A surface that mixes acidic and basic side chains with small nonpolar patches poses a problem of selectivity: a charge that complements one group may repel its neighbor, and any polar group that is buried must be compensated for the water it loses. Such a site, formed by helices, loops and a short stretch of strand, was presented by a DUF1857-domain-containing protein from Lecanoromycetidae. The binder was a nanobody, numbered here sequentially along its chain. All structures and outcomes below were computed, and none was measured.

Target sequence: MVVLYQSQTYPINPPNASPVLTLAEFWEVMQVKCRKPELFVAPISACEVLEETDKFMKRTVTFREGMGPPGGKVVEDMDIRAPWKVDFRNLDTGAFINNTISQGKDETDLYLTFYFEWPYPKIEEGSEEAKKTSDQLWEQARKTVQHTIDVAREMKGKGELKH

Starting nanobody: QVQLVESGGGLVQVGGSLRLSCVVSGSVSGLRLIGWYRQAPGKRREMVADIYADGETFYAGSVKGRFTISRDNAKKTSYLQMNNVKPEDTGVYYCRLLQIDEYWGQGTQVTVSS

Predicted starting complex, target first:
Amino acid sequence: MVVLYQSQTYPINPPNASPVLTLAEFWEVMQVKCRKPELFVAPISACEVLEETDKFMKRTVTFREGMGPPGGKVVEDMDIRAPWKVDFRNLDTGAFINNTISQGKDETDLYLTFYFEWPYPKIEEGSEEAKKTSDQLWEQARKTVQHTIDVAREMKGKGELKH
Amino acid sequence: QVQLVESGGGLVQVGGSLRLSCVVSGSVSGLRLIGWYRQAPGKRREMVADIYADGETFYAGSVKGRFTISRDNAKKTSYLQMNNVKPEDTGVYYCRLLQIDEYWGQGTQVTVSS
């Protein structure tokens, strides 16, 4: 039984970023990701929002054949705190994910952090399997944060955002 | 203002081939996710194939190895090459474009006859 953790941060507007993303624009992209994760996560084929308020969403995510958990669907409870963070909870597995926008020294000095807690009830702590799994999850975390920012910049550059 | 027009549907014999086209027109800058879906009478619309802007593709298991999705970004067009068709491939085929908003074509009928 092990829980594997990752916490990965990247600047939303690194030096020479073009176009520059505002907090409102990036938050808009995060809202799109909440409703249409298949635009950001290729293994996902569909998403259905089951319940929604201004601070909560429950959704079903459908995975492409052969790419998800058994049954091919995941239900997530999400806590939304606009424009700063979204928490995702899989109540069946206990997995927890946080996506947080933070601000540095000025309004466009913005950072995106993804934080993960992955329970693996059949993996032993300190095992070779645990180490290999952790390394893979860290690589995926780095890629996922970078990709989310890349998609957001592309959406703005192509005039797809409402802000 | 964004419109999707499918073409290339029709009657095809079992084991035959057919190529569908979907042309995207209107005010859209780049095409992020293009898909082909199909609906047989009395059934739900089901995914057949998806293709992302970078060319990555995904297929329903029932068509994998027989159908090929492709796209021509310059022409804003997607193609579905249907080979070795089976009676269960009969249905109305819809093109889907997923940007921030979702767009659908009107569909094109494919009928597989023995």

At the start, the binder's CDR1 lay near target Glu154, Lys158 and Glu160, its CDR2 around target Arg64, and its CDR3 mainly against target Lys36, Glu38 and Leu39. Each mutant was built on the running best, initially this design, and was carried forward only if it improved on it.

## Mutant L98E

Leu98 in CDR3 packed against target Lys36, Glu38 and Leu39. Following L98E, predicted binding was reduced. No reliable pose emerged, but a carboxylate placed beside target Glu38 would be expected to meet repulsion.

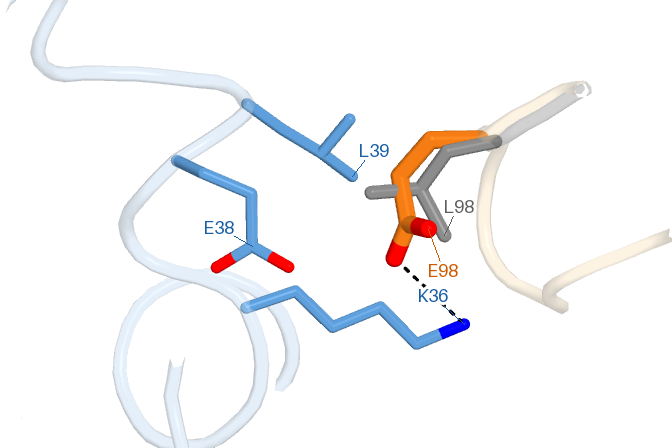
L98E beside target Lys36, Glu38 and Leu39, with the old side chain gray, the new one orange and target residues blue. Only one of the repeated predictions is pictured each time, with dashes for its possible hydrogen bonds; a bond that most other predictions lack is treated as absent in the text.

## Mutant Y52F/Q99V

Tyr52 in CDR2 hydrogen-bonded to target Arg64 and the backbone of Glu38, while Gln99 in CDR3 only grazed the target. In the predictions, Y52F/Q99V underperformed the running best, and its placement was uncertain. Removing the tyrosine hydroxyl was a plausible cause, though the two substitutions were not separated.

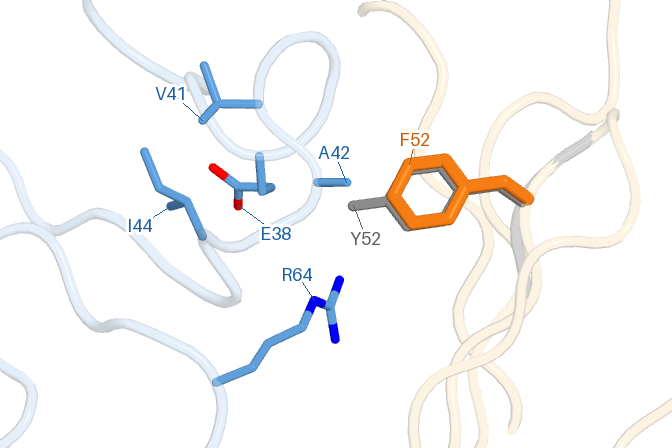
Y52F with target Glu38, Ala42 and Arg64.

## Mutant D50K

Asp50 in CDR2 packed against target Arg64 and formed a salt bridge with it. After D50K, the binder was predicted to hold the target more loosely than the running best did. The complex could not be modelled with confidence; charge reversal presumably turned an ion pair into a repulsion.

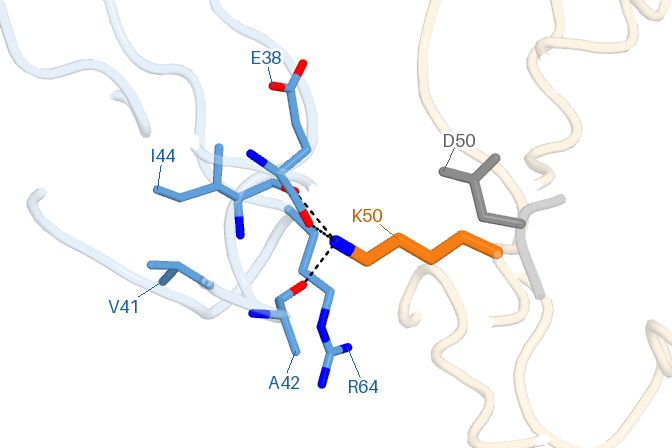
D50K near target Glu38 and Arg64.

## Mutant L33N/F58W

Leu33 in CDR1 lightly touched target Glu38 and Leu39, and Phe58 in CDR2 rested on target Ala42, Arg64 and Met67. For L33N/F58W, computed association was disfavored relative to the running best. No dependable geometry resulted. Either the larger ring or the new polar amide could have been responsible.

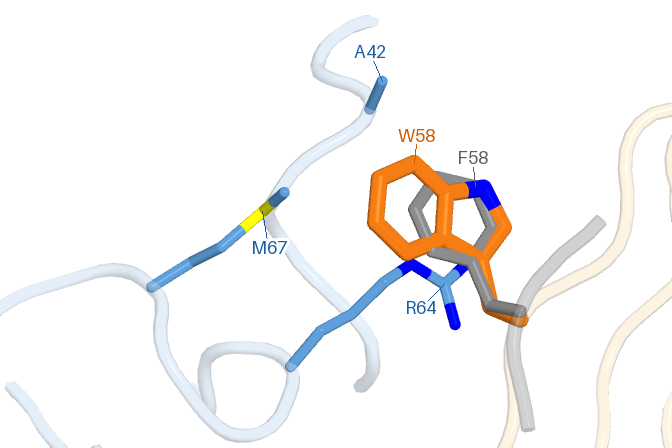
F58W against target Ala42, Arg64 and Met67.

## Mutant D101W

Asp101 in CDR3 made only marginal contact with target Lys36. With D101W, predicted binding deteriorated versus the running best, and the pose was left unresolved. So faint an original contact explained little, although the bulky indole may have been hard to accommodate.

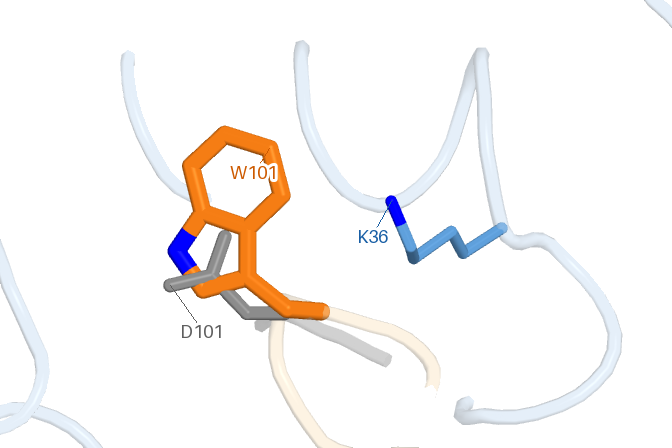
D101W beside target Lys36.

## Mutant F58A

This substitution removed the ring with which binder Phe58 covered target Ala42, Arg64 and Met67. F58A made the binder inferior to the running best in predicted binding. The model settled on no clear arrangement, consistent with a methyl group being too small to cover this patch.

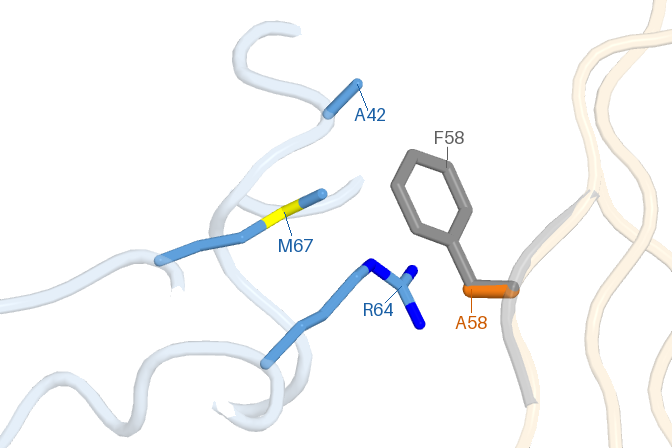
F58A, laid onto the earlier design's pose, with target Ala42, Arg64 and Met67.

## Mutant Q99N

Binder Gln99 merely brushed target Lys36, Leu39 and Glu160. Following Q99N, predicted binding was enhanced, and the mutant became the running best. Asn99 hydrogen-bonded to target Glu160, suggesting that the shorter amide was better positioned. Elsewhere, binder Ser29 gained packing on that glutamate, Ile100 lost contact with target Val32, and binder Arg44 came near the like charge of target Lys73.

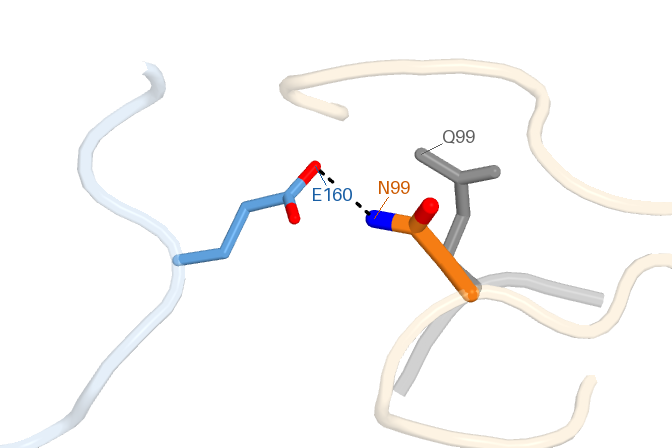
Q99N beside target Glu160.

## Mutant Y52D

Binder Tyr52 linked the target's Glu38 backbone and Arg64 through hydrogen bonds. Y52D fell short of the running best in the calculations. Asp52 kept no stable target contact, and binder Asn99 lost its bond to target Glu160. Although its charge complemented arginine, aspartate was probably too short to replace the phenol.

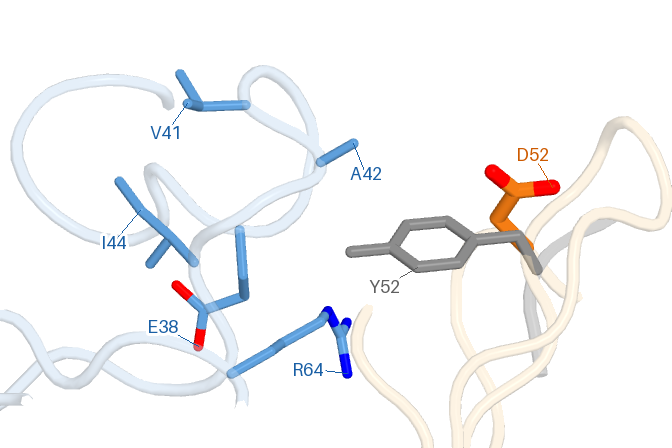
Y52D with target Glu38, Ala42 and Arg64.

## Mutant A53E

Ala53 in CDR2 had no persistent contact with the target. After A53E, the binder was expected to hold on more tightly than the running best, and the substitution was retained. Glu53 formed a salt bridge with target Lys158, which apparently outweighed the nearby negative charge of target Glu154.

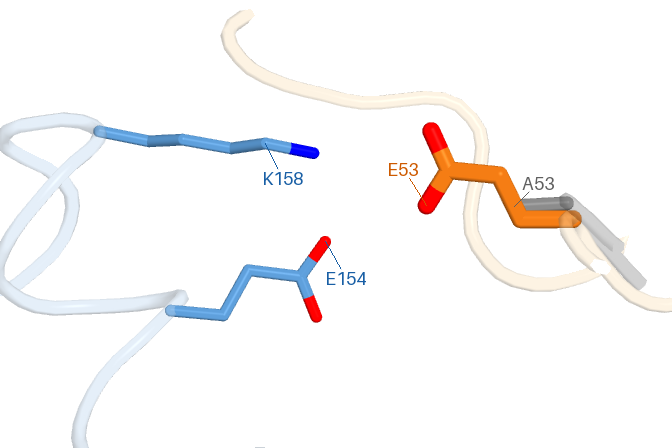
A53E near target Glu154 and Lys158.

## Mutant Y52R/F58L

Both binder aromatics flanking target Arg64 were replaced: the hydrogen-bonding Tyr52 and the packing Phe58. For Y52R/F58L, modelled association was strongly disfavored relative to the running best, with no credible pose. A cation beside the target's arginine and a smaller nonpolar side chain may both have contributed.

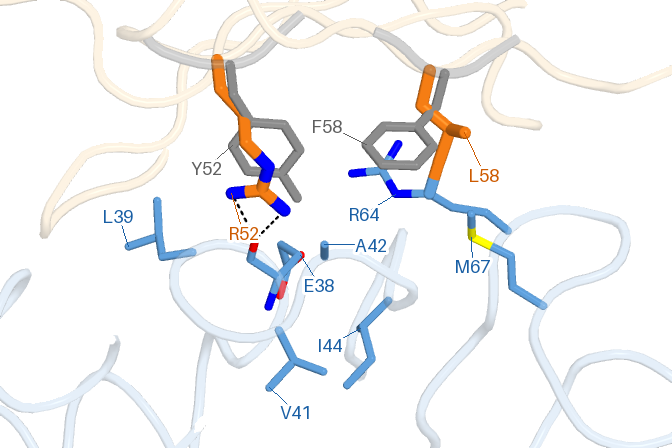
Y52R/F58L with target Glu38, Ala42, Arg64 and Met67.

## Mutant D50Y

Binder Asp50 still supplied the countercharge to target Arg64. With D50Y, computed binding deteriorated sharply versus the running best. The binder could not be placed reliably. Tyrosine necessarily gave up the salt bridge, and its bulk may also have crowded the site.

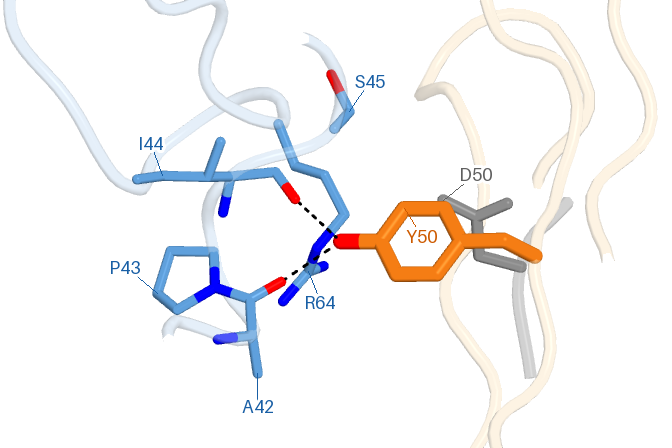
D50Y near target Ala42, Ser45 and Arg64.

## Mutant F58V/L98F

Binder Phe58 lay on target Ala42, Arg64 and Met67, and Leu98 on target Lys36, Glu38 and Leu39. F58V/L98F left the binder far inferior to the running best in predicted binding, without a well-defined complex. Shrinking position 58 echoed F58A, but the added ring at 98 could not be judged separately.

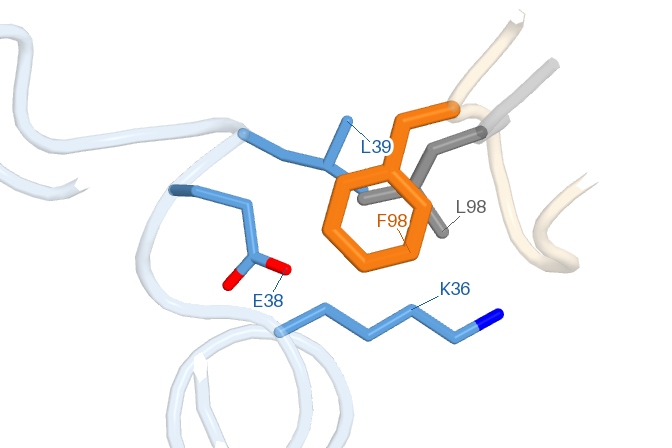
L98F beside target Lys36, Glu38 and Leu39.

## Mutant S29E

By this stage, Ser29 in CDR1 packed on target Glu160 and hydrogen-bonded to it. Following S29E, predicted binding was reduced. Glu29 packed on target Gly159 and Glu160 without that bond, and binder Asn99 also lost its bond to Glu160. Replacing a hydroxyl donor with a carboxylate probably suited this acidic neighbor poorly.

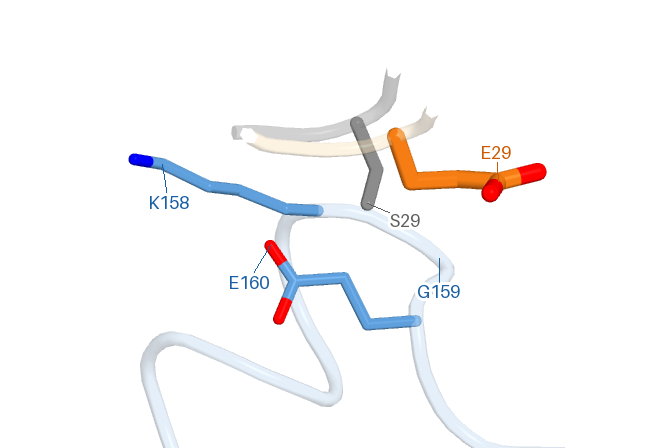
S29E with target Lys158, Gly159 and Glu160.

## Mutant D50E/L98M

Binder Asp50 paired with target Arg64, while Leu98 packed on target Lys36, Glu38 and Leu39. D50E/L98M was computed to underperform the running best by a wide margin. Glu50 kept the salt bridge but not the packing, and Met98 kept leucine's partners. Binder Leu33 and Ile100 lost packing on target Glu38 and Met155, respectively. The longer side chains may have disturbed the fit despite conserving charge and hydrophobicity.

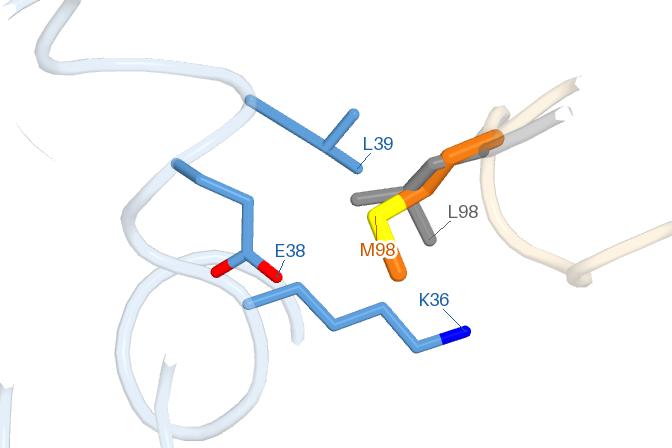
L98M against target Lys36, Glu38 and Leu39.

## Mutant G30S/D54K

Gly30 in CDR1 scarcely reached target Glu160, and Asp54 in CDR2 had no lasting target contact. After G30S/D54K, the binder was predicted to hold the target more tightly than the running best, and both substitutions were kept. Ser30 hydrogen-bonded to target Glu160 as binder Asn99 lost that bond, and Lys54 formed a salt bridge with target Glu154. Both complemented target acids, so either could have supplied the gain.

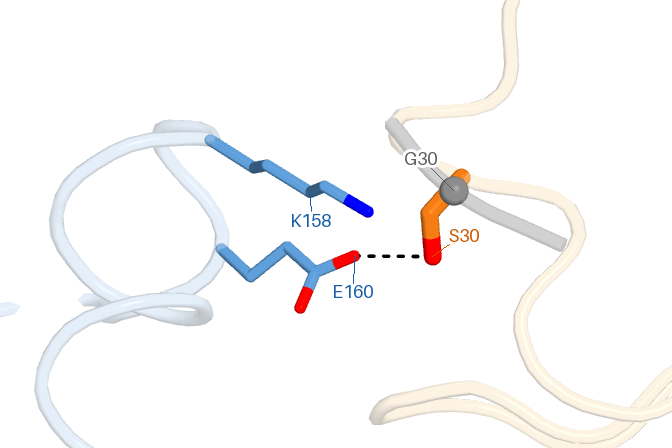
G30S near target Lys158 and Glu160.

## Mutant R32W/D50E

Arg32 in CDR1 packed on target Leu39 and Met155 and formed salt bridges with Glu154 and Glu160, despite nearby Lys158. Binder Asp50 paired with target Arg64. For R32W/D50E, predicted association was heavily disfavored relative to the running best, and no trustworthy pose was found. Losing arginine's charge was a likely cost, but D50E had already appeared in a poor mutant.

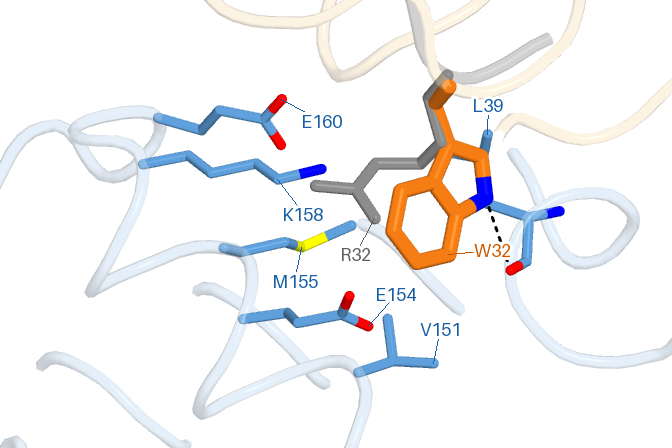
R32W with target Leu39, Glu154, Met155, Lys158 and Glu160.

## Mutant Y52R/N99S

Binder Tyr52 bonded to the target's Glu38 backbone and Arg64, whereas Asn99 now only skimmed target Lys36 and Leu39. With Y52R/N99S, modelled binding deteriorated versus the running best. Arg52 preserved the backbone bond but set a positive charge beside target Arg64, on which binder Asp50 no longer packed. Ser99 only grazed target Leu39. Repulsion between the arginines was a plausible, though unisolated, cause.

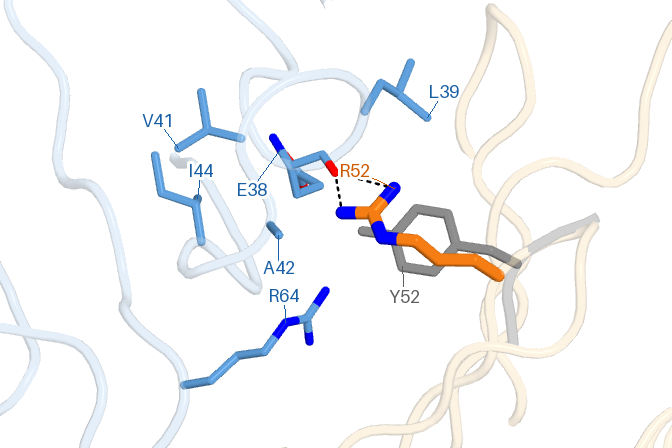
Y52R with target Glu38, Ala42 and Arg64.

## Mutant L98R/I100V/D101N

In CDR3, Leu98 packed on target Lys36, Glu38 and Leu39. Binder Ile100 touched target Val32, Glu160 and Leu161 and made a backbone hydrogen bond to Lys36, which binder Asp101 hardly contacted. In predicted binding, L98R/I100V/D101N made the binder superior to the running best, and all three substitutions were retained.

Arg98 packed and formed a salt bridge with target Glu38, a pairing that binder Arg96 lost. It also hydrogen-bonded to the target's Ser45 backbone, despite lying near Arg64. Val100 kept the bond to target Lys36 and the packing on Glu160, and Asn101 added a backbone bond to Lys36. Binder Ser30, Leu33 and Tyr52 gained packing on target Lys158, Leu39 and Ala42, respectively. The contrast with L98E suggested a preference for positive charge beside target Glu38, but no single substitution could be credited.

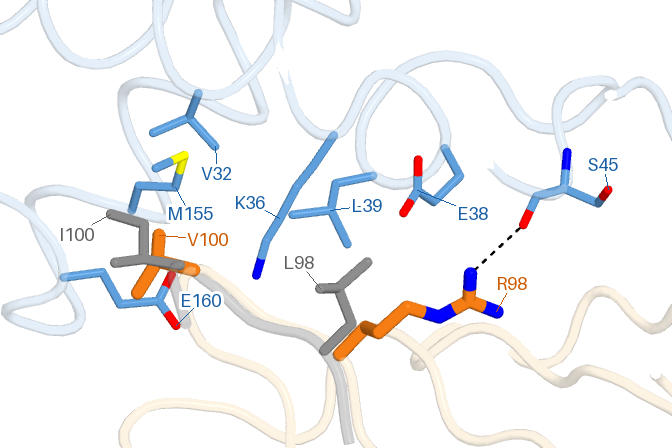
L98R and I100V with target Lys36, Glu38, Ser45 and Glu160.

## What the predictions favored

The best design overall carried G30S/A53E/D54K/L98R/Q99N/I100V/D101N. It had a confidently modelled interface and was predicted to bind far better than the starting nanobody.

Final nanobody: QVQLVESGGGLVQVGGSLRLSCVVSGSVSSLRLIGWYRQAPGKRREMVADIYEKGETFYAGSVKGRFTISRDNAKKTSYLQMNNVKPEDTGVYYCRLRNVNEYWGQGTQVTVSS

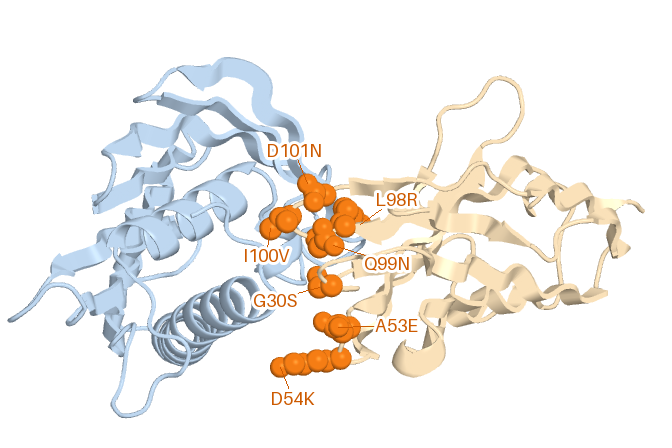
The final complex, with the target pale blue, the binder pale orange and side chains that differ from the start as orange spheres.

Around target Arg64, the predictions favored a short acid at binder position 50, tyrosine's reach and hydroxyl at 52, and phenylalanine at 58 to cover target Ala42 and Met67. Every mutant altering these positions fared worse, although several carried other substitutions.

At target Glu154, Lys158 and Glu160, they favored matching each group individually: binder Arg32 and Lys54 for Glu154, Glu53 for Lys158, and small hydroxyl donors at 29 and 30 for Glu160. In CDR3, the preferred combination placed arginine at 98 against target Glu38, followed by the compact Asn99, Val100 and Asn101, each making a backbone hydrogen bond to target Lys36.

The predictions argued against acids at binder positions 29 and 98, cations at 50 and 52, a shortened side chain at 52 or 58, and bulky aromatics at 50 and 101. They favored preserving the close fit around target Arg64 while adding complementary polar groups at positions that had made little contact.